Researcher: A leucine on one of the target's helices sits among more of the binder's side chains than any other residue in the site. The target is a putative lactose-specific phosphotransferase enzyme IIA component from Amygdalobacter, possibly one domain of it, and the binder is a nanobody, numbered sequentially along its chain.

The target sequence is MDDLELIFCQIIAQAGTAKSNYIEAMRCAREADFAKAESLINEANPAFMKAHEAHRELLVKEADGEKIPFSLLLMHAEDQLNSAEIFKTISEETLATMCTLLAKK

The starting nanobody is EVQLVESGGGLVQAGESLRLSCAASGSDSPIDVMGWYRQPPGKQREGVAAINRGGNTAYAESVKGRFAISKANAKNTVYLQMNSLRPEDTAVYYCKVLLGAAQYWGQGTQVTVSS

This is the structural model for those sequences.
Amino acid sequence: MDDLELIFCQIIAQAGTAKSNYIEAMRCAREADFAKAESLINEANPAFMKAHEAHRELLVKEADGEKIPFSLLLMHAEDQLNSAEIFKTISEETLATMCTLLAKK
Amino acid sequence: EVQLVESGGGLVQAGESLRLSCAASGSDSPIDVMGWYRQPPGKQREGVAAINRGGNTAYAESVKGRFAISKANAKNTVYLQMNSLRPEDTAVYYCKVLLGAAQYWGQGTQVTVSS
Repeated sequence: MDDLELIFCQIIAQAGTAKSNYIEAMRCAREADFAKAESLINEANPAFMKAHEAHRELLVKEADGEKIPFSLLLMHAEDQLNSAEIFKTISEETLATMCTLLAKK
Repeated sequence: EVQLVESGGGLVQAGESLRLSCAASGSDSPIDVMGWYRQPPGKQREGVAAINRGGNTAYAESVKGRFAISKANAKNTVYLQMNSLRPEDTAVYYCKVLLGAAQYWGQGTQVTVSS
């Protein structure tokens, strides 16, 4: 596996870990387990940041004139990173919403 | 395990068209990305086109405007329509699919474009 493919796979793996934790946090928030939901978001954030940092390495290489070859793996890595960013925001808003609604009882 | 069956290669004249297909079987999950690579004689394998689950496409610069990738989701099948073929498009064309981080390759199909 060449060095670029290792970076692509790292983005996929880290974004996947982040997404799984963000999704589970929303499930916990639905069940009013807010402590676990917050814990899952806190576990997801480092994985999301690692994926983002690995992607930034590609941007730096490209800005330095390195040609990043066409790759299905890169396309998938960028899809997964974008998806993880969306789930980060949605999980945070879901937790806040559920906390607000259940506090009104 | 995912199995890939490629078809549609052959010998054509410059300026003509060919359509490649690749059917994926053995997966209960939707394929994440499908696409094509090619290996010209004496050269390294290079990417050609890709399509993801949402239908977003990407193309190598050398084929933009001439090649079109599409898929039939119900059949887990990807197609490559190759128009305005040139002798430099001569290569073995390989189907590739991604299921998560898992990568699966076809056996390749020869496309030869004569002048």

Modeller: All structures and binding effects here are computed, not measured, and may be mistaken. That leucine is the target's L72, met by the binder's V33, Y37, A50, K96 and L98. Around it lie the target's F70, in a loop, and the helical L73, M75, H76 and D79.

Researcher: With the starting design as the running best, does a variant with G35→F, A50→L and N56→R bind more tightly or more loosely?

Modeller: Far more loosely, by prediction, and no reliable pose emerges. G35 in CDR1 had grazed the target's L72, while in CDR2 A50 lay against F70 and L72 and N56 brushed M75. Enlarging two small residues beside L72 may crowd it out, though the three swaps cannot be separated.

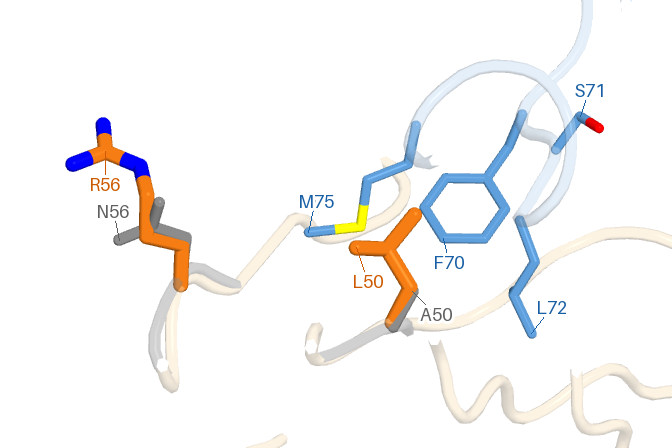
N56→R and A50→L overlaid on the earlier pose near the target's F70, S71, L72 and M75, with old side chains gray, new ones orange and target residues blue. These views use one predicted model apiece and draw its polar contacts as dashes; a bond that most other predictions lack is treated as absent in the text.

Researcher: If I51→A and N52→A were made in CDR2, would binding suffer?

Modeller: Yes, predicted binding suffers badly, leaving the placement uncertain. I51 hardly reached the target's M75, but N52 rested on it and hydrogen-bonded to D79. Alanine cannot make that side-chain bond, and trimming I51 may also loosen the nanobody's own packing.

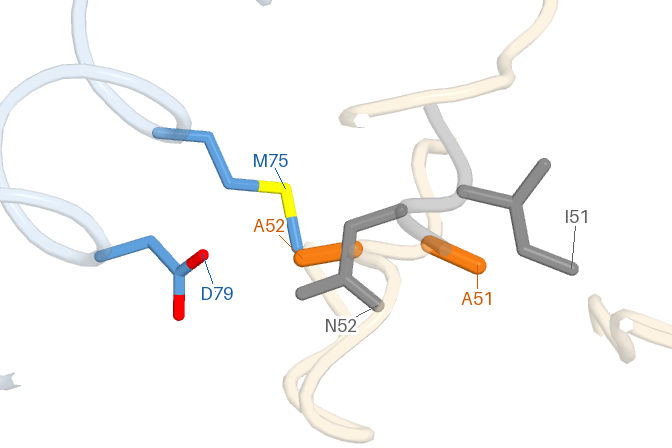
N52→A and I51→A with the target's M75 and D79.

Researcher: Does G35→Y alone improve the fit to the target?

Modeller: No, modelled binding worsens sharply, and no dependable complex forms. Here one swap is responsible. Glycine's faint contact with the target's L72 suggests that its value is the space it leaves, which an aromatic ring would fill.

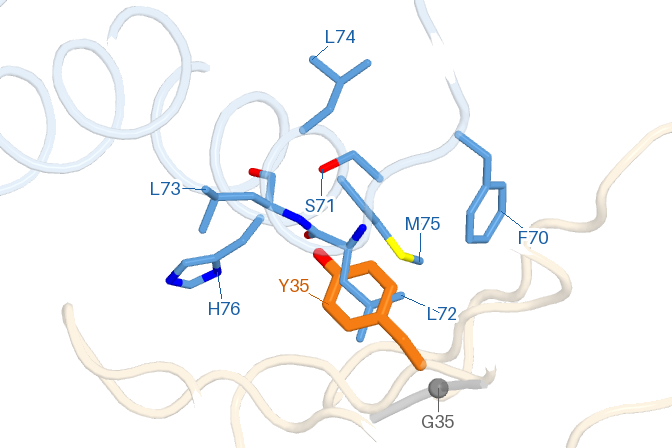
G35→Y overlaid on the earlier pose, with the target's F70 through H76.

Researcher: What does K96→G in CDR3 do to binding?

Modeller: Binding is expected to become much weaker, with no trustworthy pose. K96 lay against the target's L72, and lysine's hydrocarbon stem can cover a leucine despite its charged tip. Glycine removes that surface and may make the base of the loop floppier.

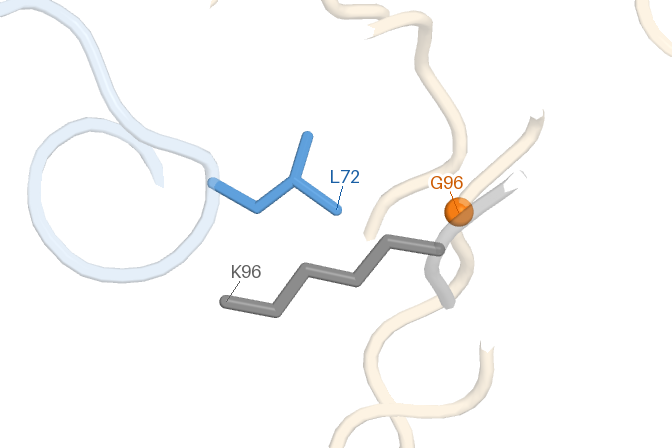
K96→G with the target's L72.

Researcher: Is the variant with D32→T, N52→H and A58→T tighter or looser than the running best?

Modeller: It is predicted to be looser. T32 in CDR1 keeps the contact with the target's H76. H52 retains M75 and the hydrogen bond to D79, and adds a bond to H76. T58 in CDR2 reaches M75 as well as F70, and framework Y37 picks up F70. These added contacts do not explain the decline.

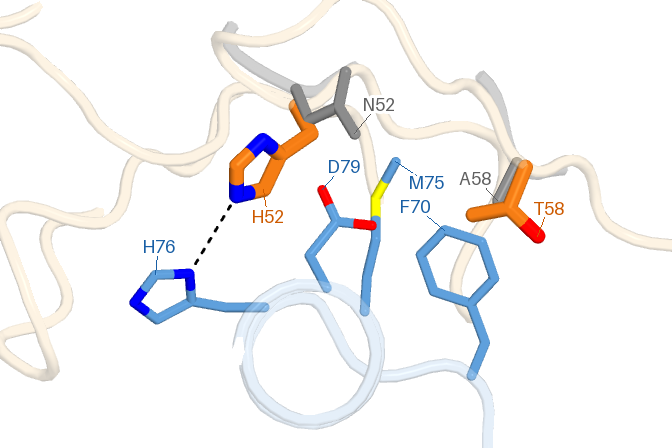
N52→H and A58→T with the target's F70, M75, H76 and D79.

Researcher: Would binding suffer with V33→M and A58→K?

Modeller: No, predicted binding improves, and this becomes the running best. M33 in CDR1 keeps valine's contacts with the target's L72 and H76, and K58 keeps alanine's with F70. Both longer side chains also reach M75. Covering that nonpolar residue plausibly helps, but neither swap can take the credit alone.

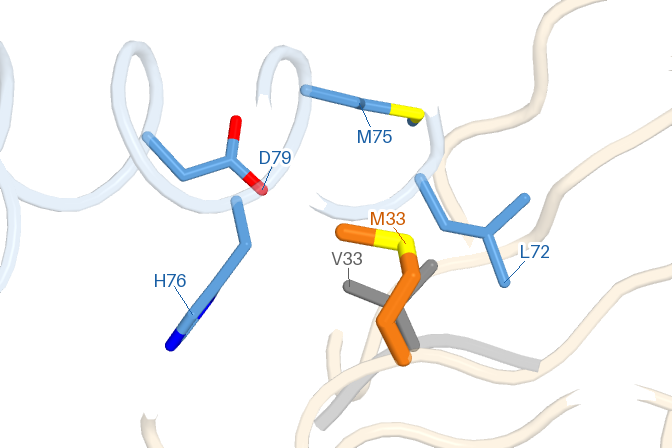
V33→M with the target's L72, M75, H76 and D79.

Researcher: Does Y59→I in CDR2 make the surfaces more complementary?

Modeller: No, computed binding is about the same, and the running best keeps Y59. Both tyrosine and isoleucine only skim the target's F70, so this position seems peripheral.

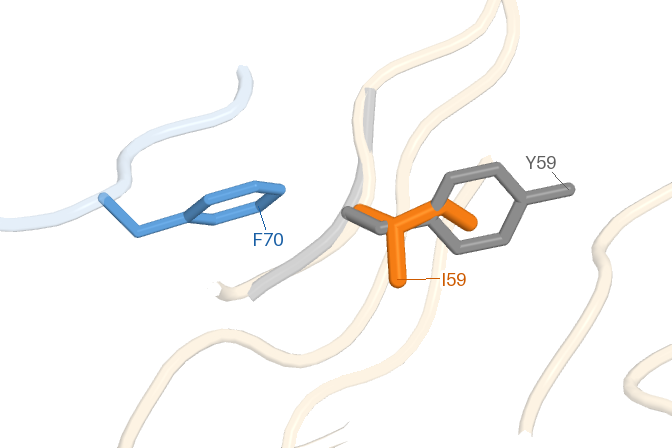
Y59→I with the target's F70.

Researcher: What is the consequence of L98→V in CDR3?

Modeller: Modelled binding becomes stronger, and V98 joins the running best. Valine meets the same target residues as leucine: L72, L73 and H76. Elsewhere, the binder's Y37 gains contact with F70 and a hydrogen bond to its backbone, A50 reaches M75, and K58 lets go of F70. The shorter nonpolar side chain may let the whole face settle more snugly.

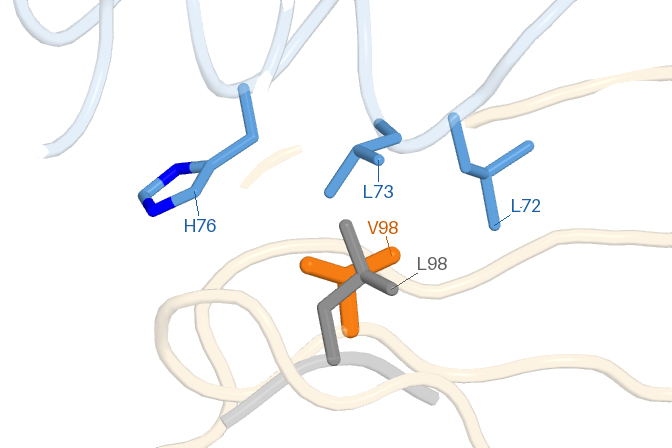
L98→V with the target's L72, L73 and H76.

Researcher: Do N52→W and K58→Y together tighten or loosen binding?

Modeller: They loosen it greatly in the prediction, which finds no convincing arrangement. N52 had been hydrogen-bonded to the target's D79, and K58 had leaned on M75. Two rigid aromatic side chains may be too bulky along this helix, and tryptophan is unlikely to reproduce asparagine's bond.

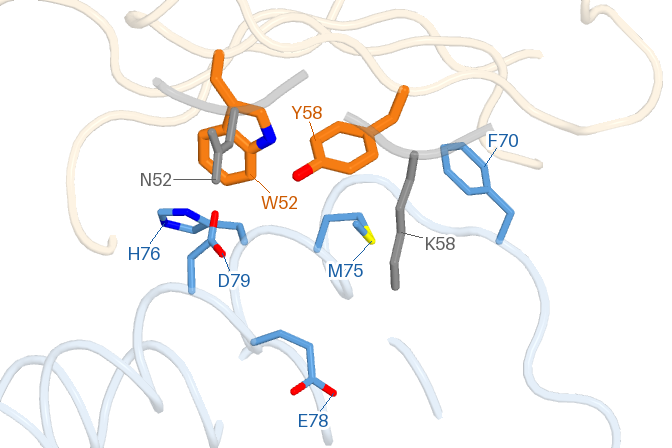
K58→Y and N52→W with the target's F70, M75, H76, E78 and D79.

Researcher: If G35→L were made, would binding suffer?

Modeller: Yes, severely by prediction, and the binder has no settled position. Leucine might seem a natural partner for the target's L72, which glycine only grazed. Yet it fares like tyrosine, which points to bulk, rather than the ring itself, as the problem.

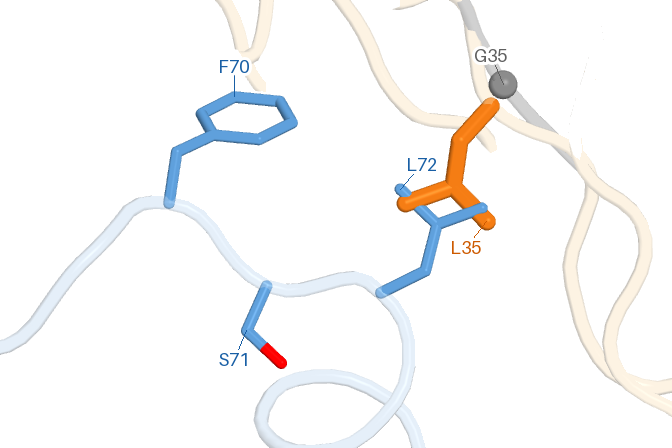
G35→L overlaid on the earlier pose, with the target's F70, S71 and L72.

Researcher: Do P30→E, M33→V and G54→T improve the fit?

Modeller: Yes, predicted binding improves, and all three enter the running best. The restored V33 touches the target's L72, M75 and H76 just as methionine did, so that reach does not require a long side chain. The binder's N52 regains M75 while A50 loses it. Positions 30 in CDR1 and 54 in CDR2 have no lasting target contact before or after. They might alter loop shape, but the contacts leave the gain unexplained.

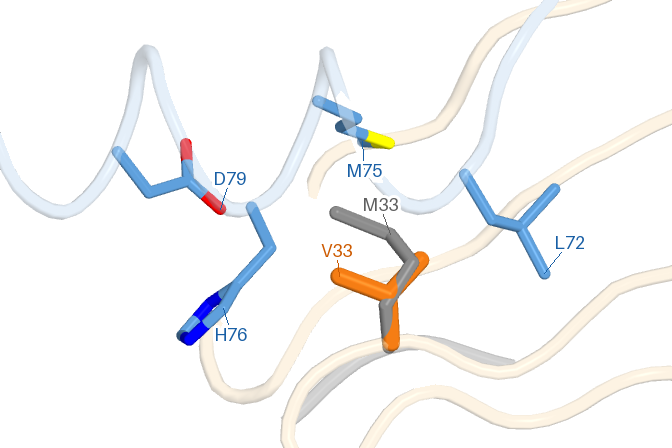
M33→V with the target's L72, M75, H76 and D79.

Researcher: What effect does V98→F have?

Modeller: Computed binding becomes far weaker, without a credible pose. Valine nestled against the target's L72, L73 and H76. Since it outperforms both leucine and phenylalanine, this spot appears to have room for only a compact nonpolar group.

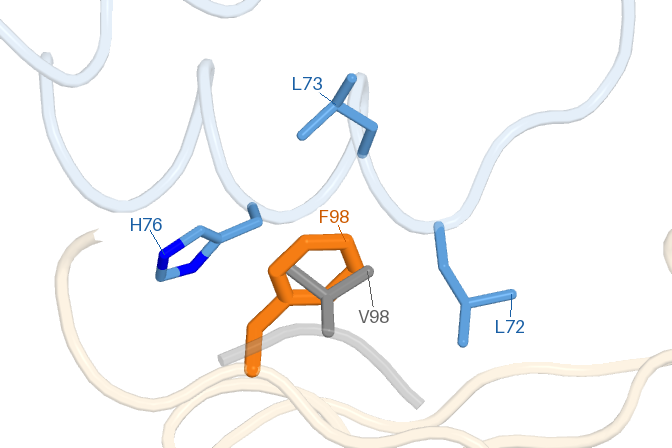
V98→F with the target's L72, L73 and H76.

Researcher: With N56→Y and K96→Y, is binding tighter or looser?

Modeller: Much looser, as modelled. Y56 makes fuller contact with the target's M75, and Y96 still meets L72. However, the binder's Y37 and A50 both lose F70, including Y37's backbone hydrogen bond. The new rings may shift the nanobody away from that loop.

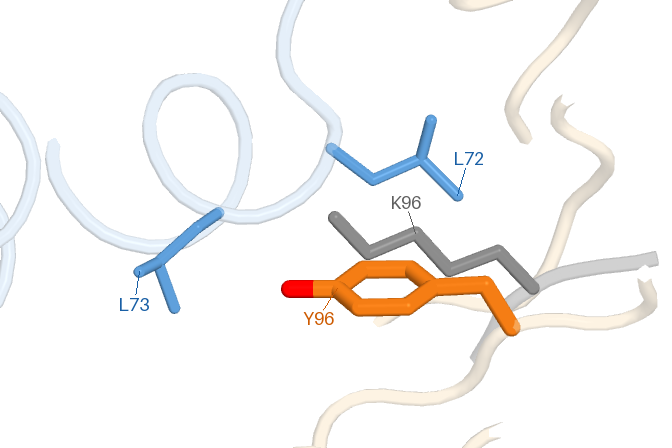
K96→Y with the target's L72 and L73.

Researcher: Would S29→F, M34→T and V98→F harm binding?

Modeller: Yes, the predicted loss is large. In CDR1, position 29 stays clear of the target and position 34 still just brushes L72. F98 keeps valine's three partners, but Y37 loses its bond to the target's F70 backbone. CDR3's Q103 also loses L73 and a hydrogen bond to E5 that the running best has acquired. This fits F98 acting as a wedge, given its poor showing alone.

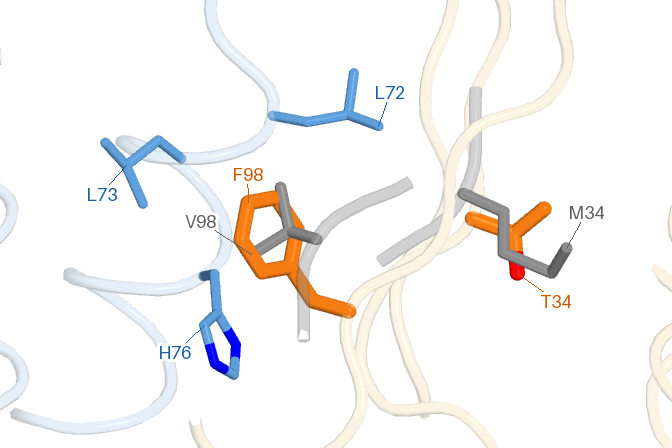
V98→F and M34→T with the target's L72, L73 and H76.

Researcher: Do V33→T and N52→T give a better match to the target?

Modeller: No, binding is expected to worsen. T33 is close to valine in shape but more polar, and it keeps only the target's L72, losing M75 and H76. T52 touches M75 and D79 without a hydrogen bond. The binder's T54 now bonds to D79 and A50 reaches M75, but these apparently do not compensate.

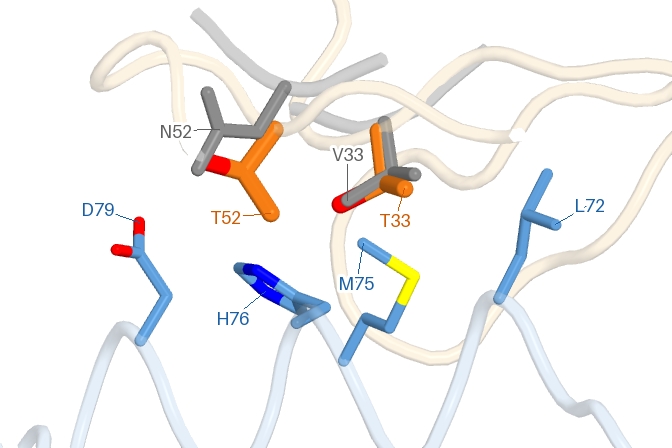
V33→T and N52→T with the target's L72, M75, H76 and D79.

Researcher: What follows from V33→N, V98→D and G100→L?

Modeller: Predicted binding becomes much weaker, and the pose is unresolved. The two valines together covered the target's L72, L73, M75 and H76, while G100 in CDR3 skirted I12, L73 and H76. Burying an amide and a carboxylate against this largely nonpolar patch is probably costly, and L100 may add crowding.

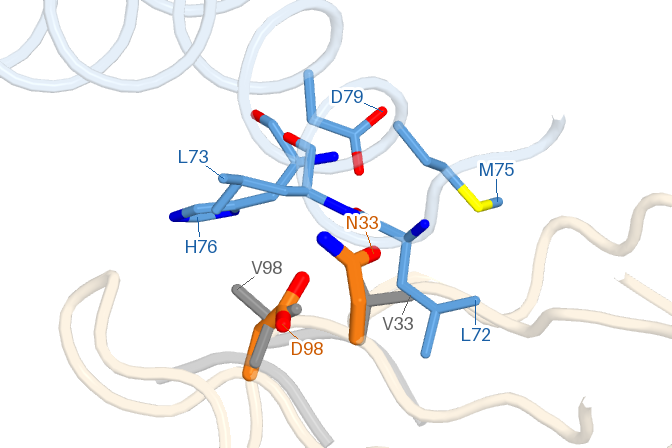
V33→N and V98→D overlaid on the earlier pose, with the target's L72, L73, M75, H76 and D79.

Researcher: Does the variant with N56→F, A101→W and Q103→Y hold the target more tightly or more loosely?

Modeller: Far more loosely, the prediction says. F56 gains firmer contact with the target's M75, but W101 in CDR3 only grazes C9 and L73, as alanine did. Y103 gives up glutamine's hydrogen bond to E5 and its contact with L73. The added rings seem to offer little in exchange.

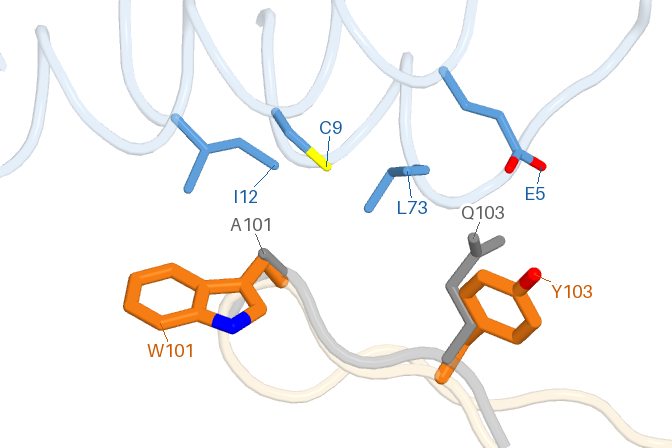
A101→W and Q103→Y with the target's E5, C9, I12 and L73.

Researcher: If V97→W and G100→V were made in CDR3, would binding suffer?

Modeller: Yes, modelled binding suffers greatly. W97 loses valine's slight contact with the target's L72. V100 forms a hydrogen bond from its backbone to H76, where glycine only skimmed the surface, but the binder's Q103 loses its bond to E5. Either swap could be distorting the loop.

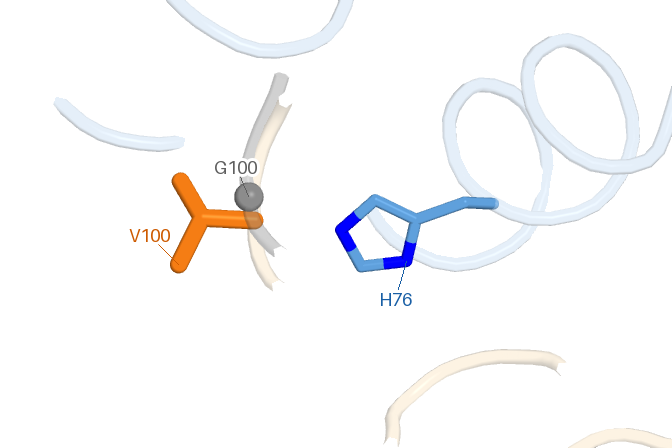
G100→V with the target's H76.

Researcher: Which design is best overall?

Modeller: The one carrying P30→E, G54→T, A58→K and L98→V, with position 33 back at valine. It is predicted to bind far better than the start, and its modelled interface is confident.

Its sequence is EVQLVESGGGLVQAGESLRLSCAASGSDSEIDVMGWYRQPPGKQREGVAAINRTGNTKYAESVKGRFAISKANAKNTVYLQMNSLRPEDTAVYYCKVVLGAAQYWGQGTQVTVSS

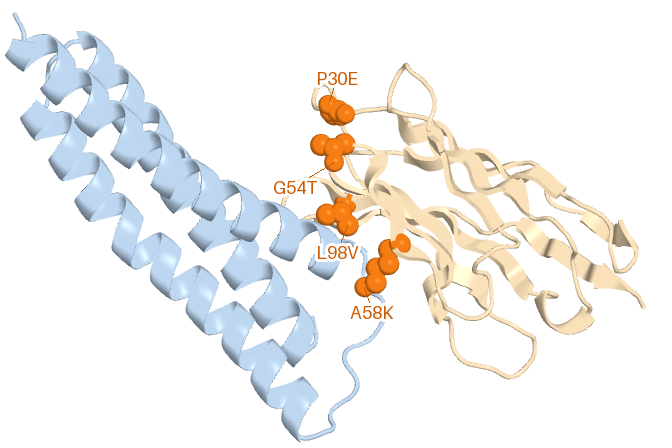
The final complex, with the target pale blue, the binder pale orange and the side chains that differ from the start as orange spheres.

Researcher: What does this target want from a binder?

Modeller: The predictions favor a close, mostly nonpolar fit around the target's L72. On the binder, that means compact valines at 33 and 98, which also cover L73, M75 and H76, a small A50 against F70 and L72, the lysine stem at 96, and glycine at 35 to leave room.

Polar contacts complete the favored interface. The binder's Y37 bonds to the target's backbone at F70 and L72, N52 to D79 and Q103 to E5, while D32 rests against H76. E30, T54 and K58 arrive in improved combinations, but have no steady final contact or isolated benefit.

The clearest things to avoid are bulk at 35 or 98 and glycine at 96. Evidence from combined swaps also argues against polar residues at 33 or 98, replacing N52, and adding aromatics around the rim. Extra contacts alone do not ensure better predicted binding, especially when they come with the loss of the hydrogen bonds to the target's F70, D79 or E5.